Mutations in a minibinder directed against a terminase small subunit

The target was the terminase small subunit from an unclassified Mesorhizobium.

Target sequence: MTEIATPLADPVLPPVLAELLPINGILSALNPRQRIFIASYYSNGRNAAQAARDAGYASDGGSLAKNSGYALLHRRPKITAAVQRIDRILAHRFQNAFARSMDGDPHGSAVMSEVYPLLPKDMRP

Starting binder sequence: MDIKEVFKDLTPQESKFATNYFKEYLKKRYPGKEVSQLTPEEQEELLKKLNKMVRLILELEKLAENQ

Predicted starting complex, target first:
């Protein structure tokens, strides 16, 4: 189970996330299947079960509990670390956009709208 | 200035976000100062800013309800 599934049309992150400089460093620590999981997770509304399926975890010998979306998010160290780092980056991006919106900048309002649905619930205002 | 009154309609999670914004705004706008060290005019402007912040947070809350 060392080969990635045929990818989505590239492991495509939402544009608001893909343009952030630290993302390349975070993804470089991951194997290809893990990168597909991450890209799917942030593109599909944080649906970990579907991201696991998209990355091929569900097809590698049945439905092992350790390959569930929940287990990947919480107990697979490299995936857990990547999600935690990405979520912190998103939170900072949102805070910056919020501040710009407070100054009347419509770009800030647009960025807020793009980032808000990517945030975990406990980081949304 | 009564921060409790300004934040009264916010949830605990919203208040945490608001506190973080307020702290960073003070640090940037009035470096090295506490609220008690601001002039009355500066405190009034800060209060207006905080009330605007609360309004924006409540608007985001409404946006989330309609998704």
């Amino acid at each position: 189970m060392t080969e990635i599934a045929t990818p989505l049309a590239d492991p495509v992150l939402p544009p608001v996330l893909a343009e952030l400089l630290p993302i390349n460093g975070i993804l470089s620590a991951l194997n290809p299947r893990q990168r597909i999981f991450i890209a799917s997770y942030y593109s599909n509304g944080r649906n970990a079960a579907q991201a696991a399926r998209d990355a091929g975890y569900a097809s590698d010998g049945g439905s092992l509990a350790k390959n569930s979306g929940y287990a990947l998010l919480h107990r697979r160290p490299k995936i857990t670390a990547a999600v935690q780092r990405i979520d912190r980056i998103l939170a900072h991006r949102f805070q910056n956009a919020f501040a710009r919106s407070m100054d009347g900048d419509p770009h800030g309002s647009a960025v807020m709208s793009e980032v808000y649905p990517l945030l975990p619930k406990d980081m949304r205002p | 200035m009564d921060i409790k009154e300004v934040f009264k309609d916010l949830t605990p999670q919203e208040s945490k976000f608001a506190t973080n914004y307020f702290k960073e705004y003070l640090k940037k706008r009035y470096p090295g100062k506490e609220v008690s060290q601001l002039t009355p005019e500066e405190q009034e402007e800060l209060l207006k800013k905080l009330n605007k912040m609360v309004r924006l947070i409540l608007e985001l809350e409404k946006l989330a309800e309609n998704q």

None of these binders was made or assayed, and all structures and binding effects are computed predictions.

The first variant carried aspartate in place of Gln13, a residue in the binder's second helix that hydrogen-bonded to the target backbone at Lys121 and Arg124 and rested against Asp122. Upon this mutation, the complex was predicted to form less readily, and the starting design remained the parent sequence. No reliable binding pose emerged. Aspartate cannot donate hydrogen bonds as glutamine does, and target Asp122 may have repelled its charge.

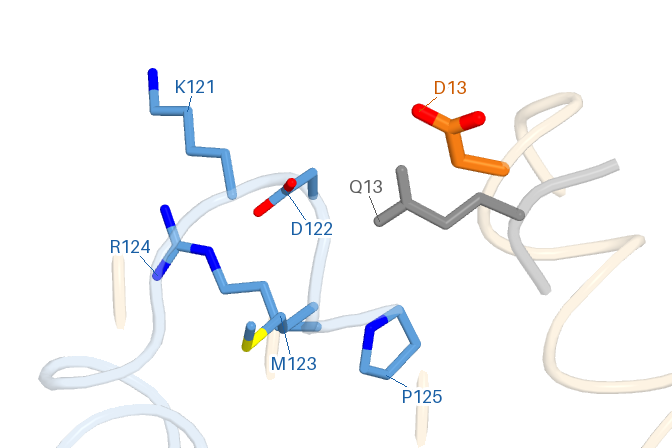
Aspartate in place of Gln13 near target residues Lys121 to Pro125, with the old side chain in gray, the new in orange and target residues in blue. These views use one predicted model apiece and draw its polar contacts as dashes; the description keeps to bonds found in a majority of the models.

Glutamine was next tried in place of Leu56, which projected from the third helix onto target Phe98, Met102 and Met112. The essential finding was that it greatly strengthened the predicted interaction, and this variant became the parent sequence. Gln56 kept the contacts with Phe98 and Met102, while binder Lys49 gained a hydrogen bond to the Met102 backbone and binder Leu60 moved from target Phe98 to Phe94. The benefit may have come from this resettling of the helix.

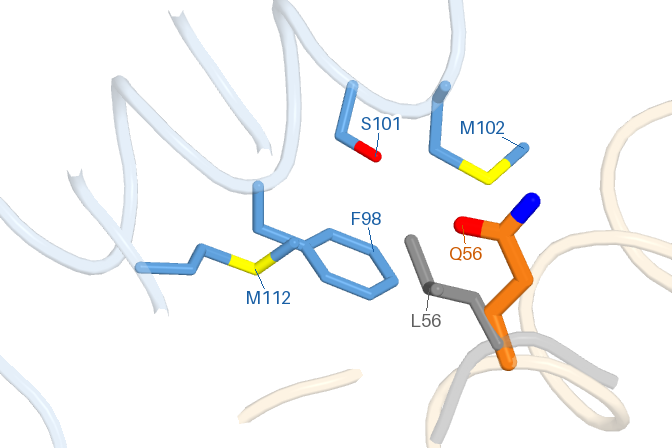
Glutamine in place of Leu56, with target Phe98, Ser101, Met102 and Met112.

Tyrosine in place of Phe17 altered a second-helix ring lying against target Phe94, Gln95, Phe98 and Pro125. If it were adopted, the predictions indicated, the parent sequence would be the better binder. Tyr17 kept these contacts except Gln95, and new hydrogen bonds from binder Gln56 did not compensate. The added hydroxyl was perhaps poorly accommodated among largely nonpolar neighbours.

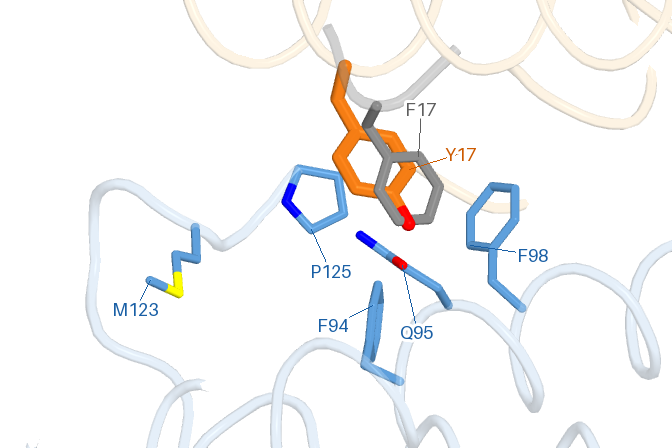
Tyrosine in place of Phe17, with target Phe94, Gln95, Phe98, Met123 and Pro125.

Tryptophan was put in place of Glu61, a third-helix residue that only grazed target Tyr116. In short, much worse binding was expected. The binder could not be placed with confidence, so crowding by the bulky indole remained a conjecture.

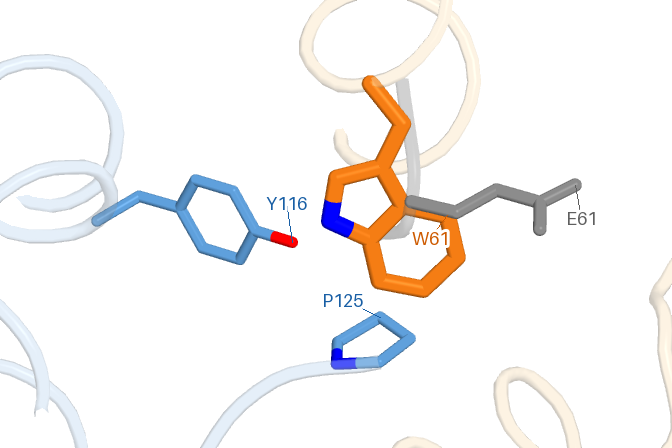
Tryptophan in place of Glu61, with target Tyr116 and Pro125.

Another variant had glutamine in place of Tyr21, whose ring extended from the second helix to target Phe98, Ala99 and Met102. With this change the modelled complex formed more readily, and Gln21 joined Gln56 in the parent sequence. The binder shifted, with Gln21 lying against target Phe94 and Phe98 and its backbone hydrogen-bonding to Gln95. Binder Phe17 now reached target Tyr116 and Leu119, and binder Gln13 traded contacts at Lys121, Asp122 and Arg124 for Pro125. Removing the large ring probably allowed this new seating.

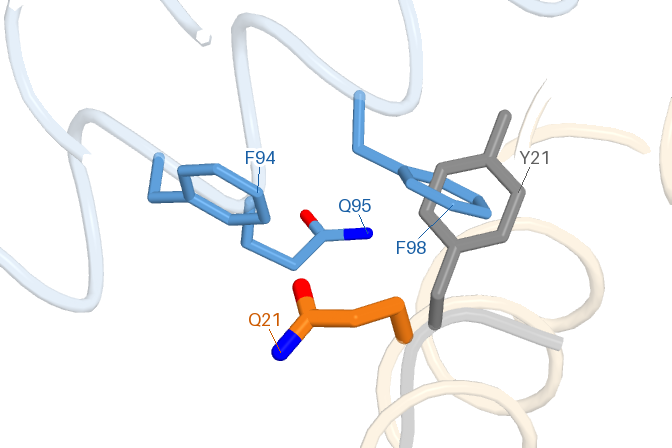
Glutamine in place of Tyr21, with the old binder laid onto the new pose beside target Phe94, Gln95 and Phe98.

Lysine in place of Glu59 reversed a third-helix charge that had no lasting contact with the target. Its main effect was to weaken the predicted interaction severely. Lys59 found no partner either, but binder Phe17 left target Tyr116 and Leu119 for Phe98. An indirect electrostatic effect was possible, although local contacts did not explain the loss.

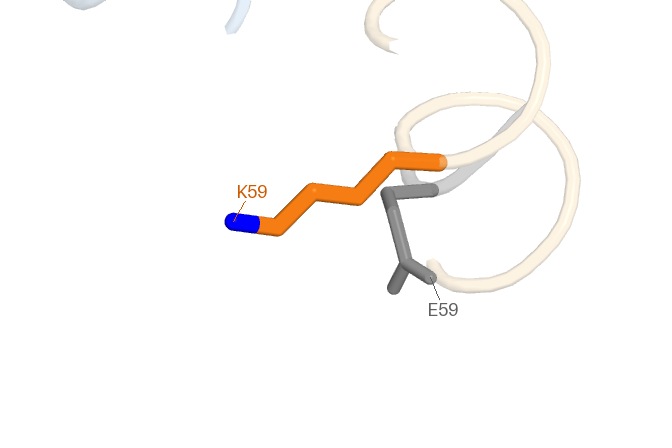
Lysine in place of Glu59, with no target residue near enough to be drawn.

Lysine was also tried in place of the adjacent Leu58, which likewise made no persistent target contact. Were this mutation made, the parent sequence was expected to be the better binder by far. Lys58 stayed off the target, yet binder Phe17 lost target Leu119, and binder Gln21 lost its hydrogen bond to Gln95. The leucine may have supported the binder's own helical packing.

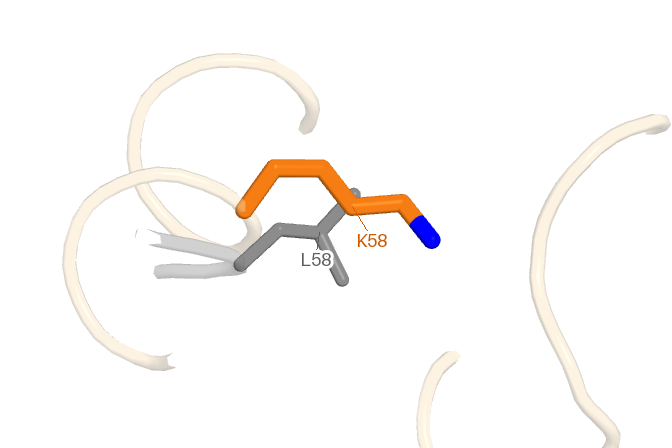
Lysine in place of Leu58, with no target residue near enough to be drawn.

Alanine in place of Leu50 shortened a third-helix side chain that lightly brushed target Phe98 and Met102. The prediction, in brief, was much poorer binding. Ala50 had no stable target contact, and on the second helix Gln21 and Lys28 lost hydrogen bonds to target Gln95 while Phe22 left target Met102. These losses suggested that Leu50 helped to hold the helices in register.

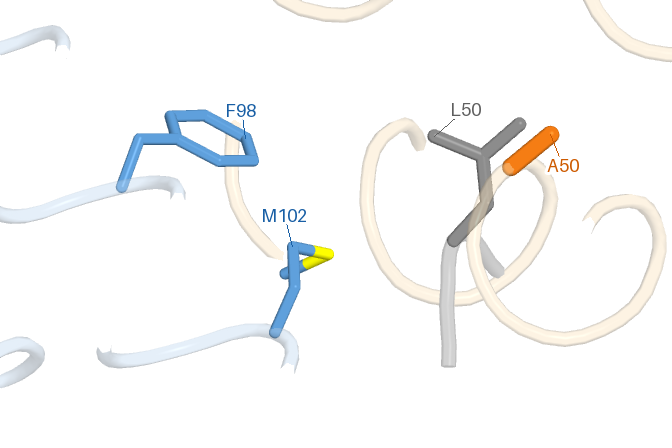
Alanine in place of Leu50, with target Phe98 and Met102.

Alanine was then put in place of Glu61, which in the current parent sequence lay against target Tyr116 and Pro125. After this mutation the complex was predicted to form about as readily, and the parent sequence was retained. Ala61 touched only Tyr116, and binder Gln13 gained a hydrogen bond to the backbone of target Asp122. The carboxylate apparently contributed little on balance.

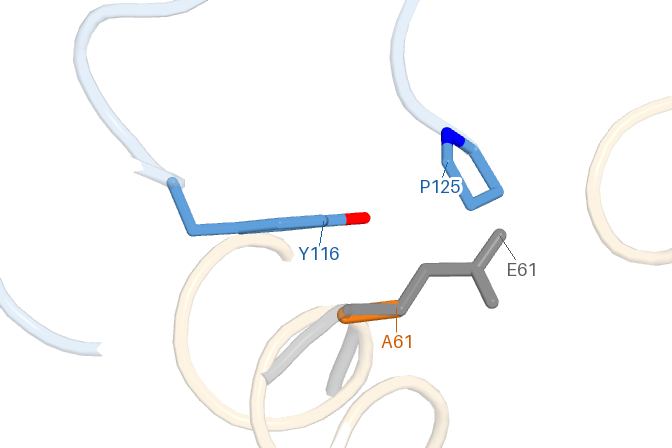
Alanine in place of Glu61, with target Tyr116 and Pro125.

Aspartate in place of Glu61 kept the charge beside target Tyr116 and Pro125 on a shorter side chain. The point to note was that it left the predicted interaction essentially unchanged, and it was not carried forward. Asp61 preserved both contacts and added a hydrogen bond to Tyr116, whose value may have been offset by competition with water.

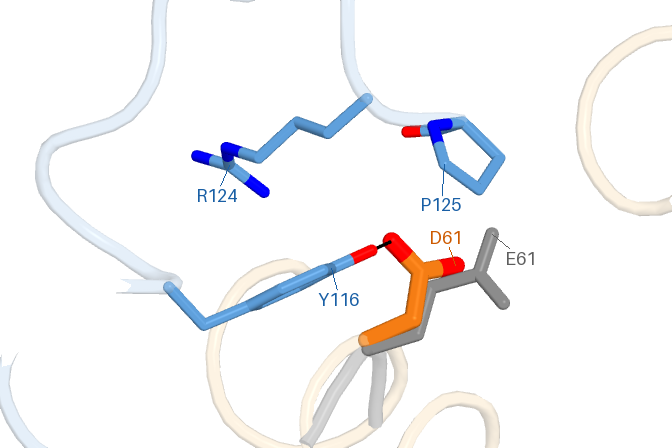
Aspartate in place of Glu61, with target Tyr116, Arg124 and Pro125.

On the second helix, alanine was tried in place of Glu14, which leaned on target Pro125. If this change went ahead, the parent sequence was predicted to remain the stronger binder. Ala14 still touched Pro125, but binder Gln13 returned to target Lys121 and Asp122, and binder Phe17 exchanged Tyr116 and Leu119 for Phe98. Glutamate may therefore have helped to maintain the newer seating.

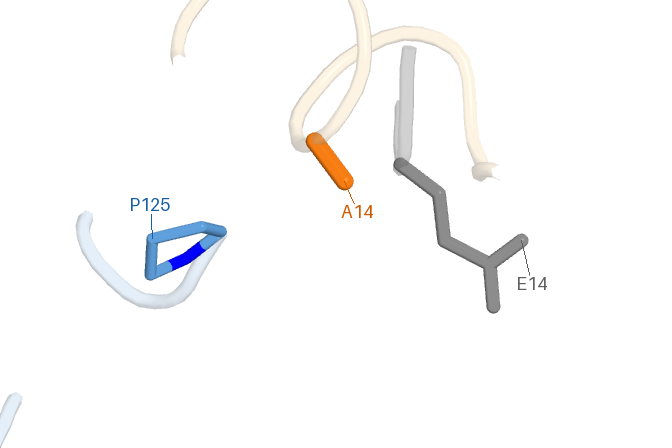
Alanine in place of Glu14, with target Pro125.

Tyrosine in place of Glu61 set a ring where the glutamate had met target Tyr116 and Pro125. Put briefly, weaker binding was predicted. Tyr61 kept both partners and binder Leu60 gained target Phe94, so the contacts did not account for the decline. Together with the tryptophan, alanine and aspartate variants, the result suggested a site tolerant of small residues but not of aromatic bulk.

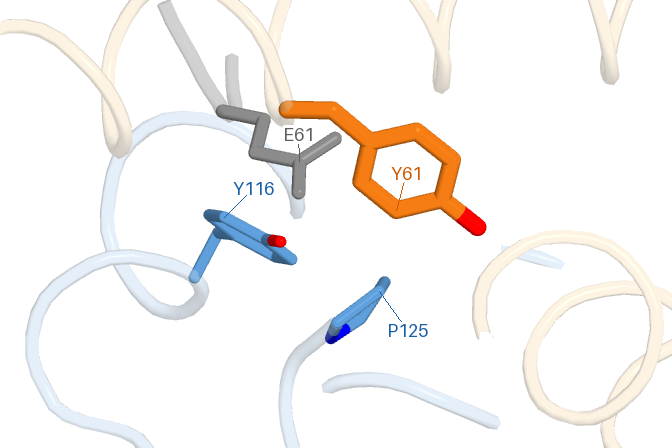
Tyrosine in place of Glu61, with target Tyr116 and Pro125.

Glutamine was introduced in place of Ile57, a third-helix residue nestled against target Phe98 and Tyr116. Upon this mutation, the modelled complex formed far less readily. Gln57 lost both aromatic partners and merely skimmed target Pro125. A polar amide was probably a poor substitute for branched hydrocarbon against these rings.

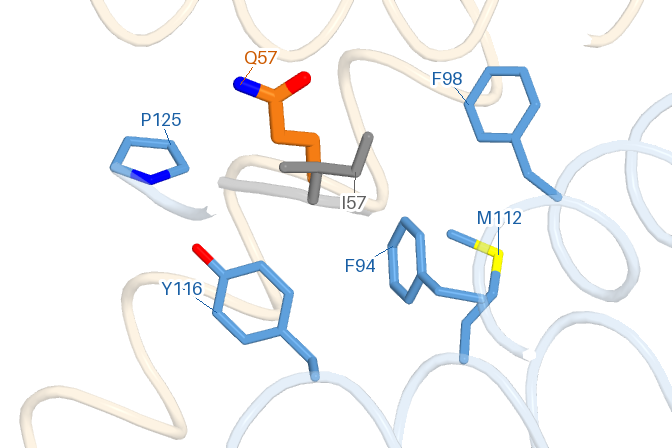
Glutamine in place of Ile57, with target Phe94, Phe98, Met112, Tyr116 and Pro125.

Leucine was put in place of Tyr25, which reached from the second helix across target Ala99, Met102 and Asp103 and hydrogen-bonded to the aspartate. The central result was a greatly weakened predicted interaction. No dependable pose was obtained, but leucine lacks both the flat ring and the hydroxyl, and either could have mattered.

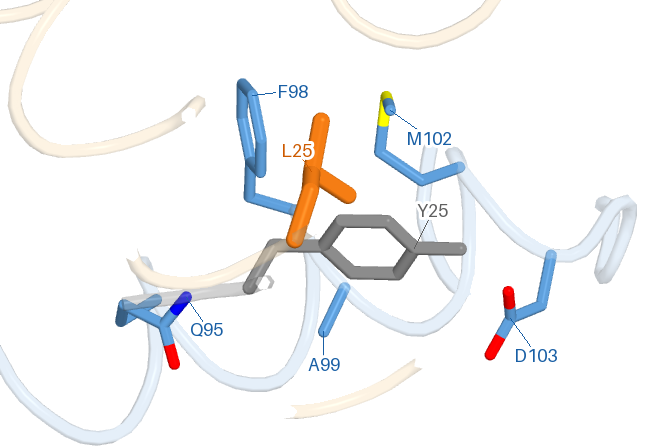
Leucine in place of Tyr25, with the variant laid onto the earlier pose beside target Gln95, Phe98, Ala99, Met102 and Asp103.

Isoleucine in place of Tyr25 offered a β-branched side chain to the same target patch of Ala99, Met102 and Asp103. Were it adopted, the parent sequence would be much the better binder, according to the prediction. The pose was again uncertain. Hydrophobicity alone seemed insufficient here, although neither variant separated the role of the ring from that of the hydroxyl.

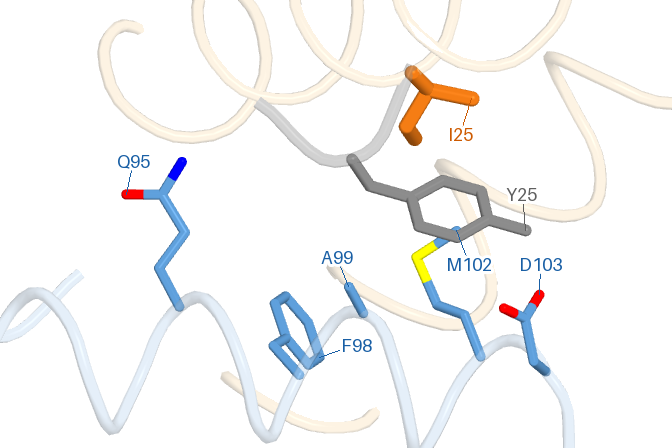
Isoleucine in place of Tyr25, with target Gln95, Phe98, Ala99, Met102 and Asp103.

Alanine in place of Met53 truncated a third-helix side chain in contact with target Phe98, Ser101, Met102 and Met112. In summary, little change in binding was expected, and the parent sequence stood. Ala53 retained only Phe98, but binder Leu50 settled on target Met102, Gln56 hydrogen-bonded to target Ser113, and Glu61 formed a salt bridge with target Arg124. These gains plausibly balanced the lost packing.

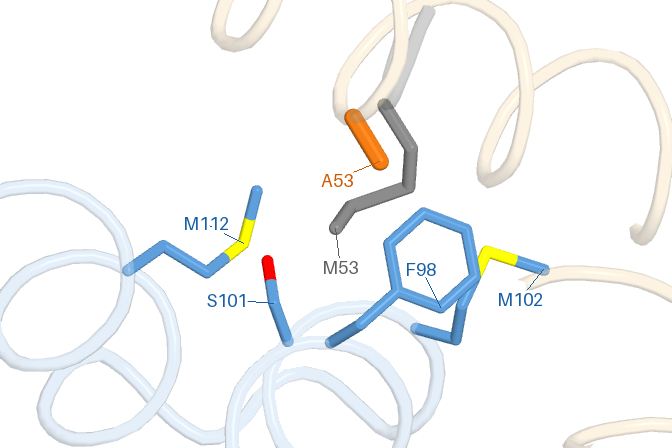
Alanine in place of Met53, with target Phe98, Ser101, Met102 and Met112.

Serine was tried in place of Lys28, a second-helix residue that hydrogen-bonded to target Gln95 and Asn96. With serine present, the complex was computed to form about as readily, and the mutation was not kept. Ser28 made no sustained target contact, which implied that the bonds of the flexible lysine had been worth little overall.

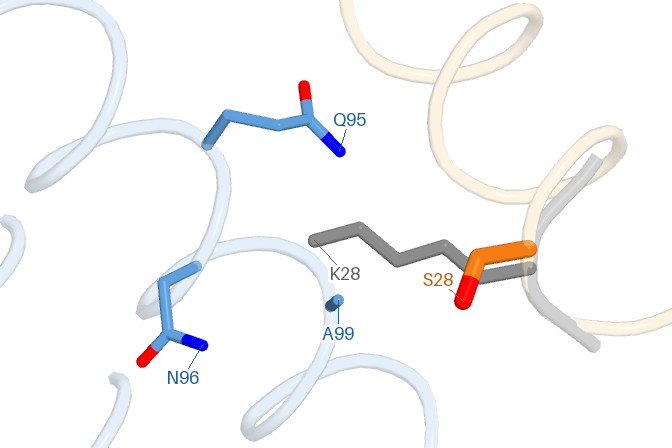
Serine in place of Lys28, with target Gln95, Asn96 and Ala99.

Lysine in place of Glu24 reversed the charge of a second-helix residue resting on target Gln95. Its chief consequence was a much weaker predicted interaction. Lys24 scarcely reached Gln95, and the binder moved, with its Phe17 abandoning target Tyr116 and Leu119 for Phe98. The positive charge may have disfavoured the previous orientation, although no salt bridge from Glu24 to the target had been seen.

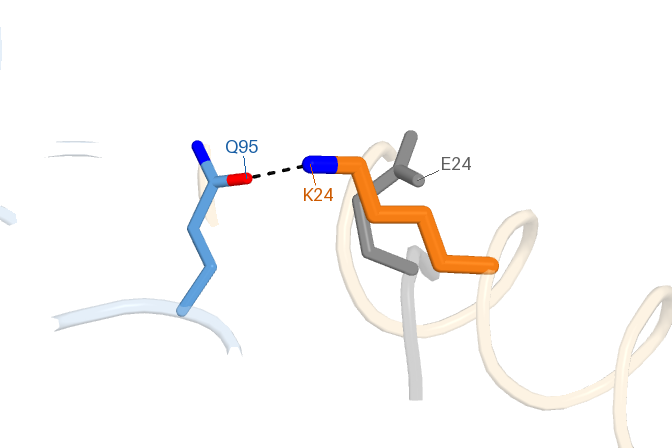
Lysine in place of Glu24, with target Gln95.

Isoleucine was put in place of Phe22, a second-helix residue that abutted target Met102. If this mutation went ahead, the parent sequence was expected to bind far better than the variant. Ile22 made no lasting target contact, the binder was displaced, and its Phe17 again lost target Tyr116 and Leu119. The ring probably helped to set the binder's orientation as well as covering the methionine.

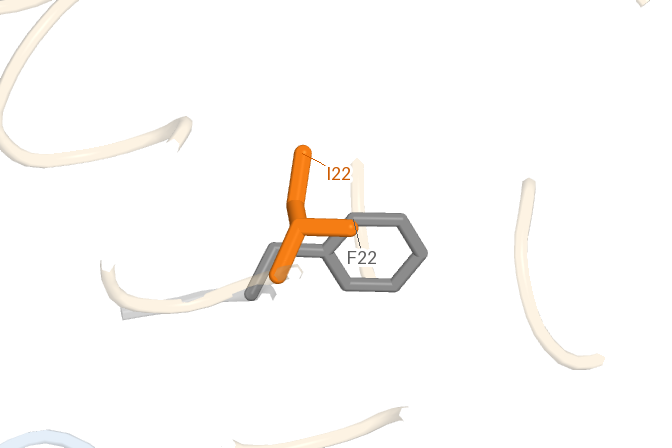
Isoleucine in place of Phe22, with the old binder laid onto the new pose and no target residue near enough to be drawn.

The best design overall carried glutamine in place of both Tyr21 and Leu56. It was predicted to bind far better than the starting design, and its interface was modelled with confidence.

Final binder sequence: MDIKEVFKDLTPQESKFATNQFKEYLKKRYPGKEVSQLTPEEQEELLKKLNKMVRQILELEKLAENQ

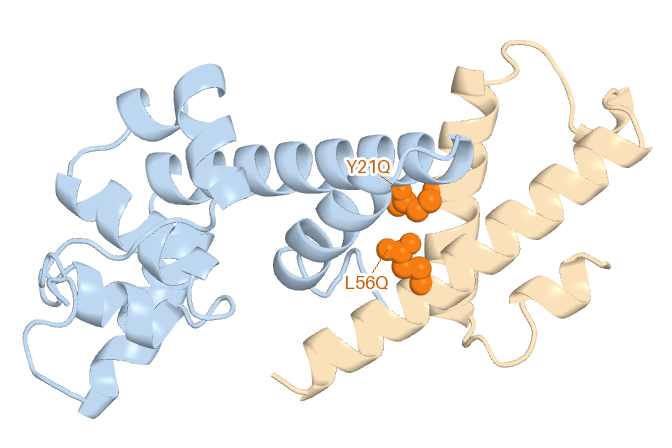
The whole final complex, with the target in pale blue, the binder in pale orange and the altered side chains, Gln21 and Gln56, as orange spheres.

Taken together, the predictions favoured a binder that met the target's aromatic and methionine residues with nonpolar side chains from its second and third helices. Phenylalanine was preferred to tyrosine at position 17, against target Phe94, Tyr116, Leu119 and the C-terminal loop, and isoleucine to glutamine at 57, against target Phe98 and Tyr116. Near target Met102, the binder's aromatic Phe22 and Tyr25 outperformed the aliphatic replacements tried, with Tyr25 also bonding to target Asp103. Glutamine was favoured at 21, beside target Phe94 and Phe98, and at 56, where it ultimately hydrogen-bonded to target Ser109 and touched Met112.

The modelled binder tolerated alanine at 53, serine at 28, and alanine or aspartate at 61, each taken singly. The predictions argued against large aromatics at 61, alanine at 14, lysine at 24 or 59 and, in the starting design, aspartate at 13. They also favoured keeping Leu50 and Leu58, which had little or no contact with the target but may have held the binding helices in position.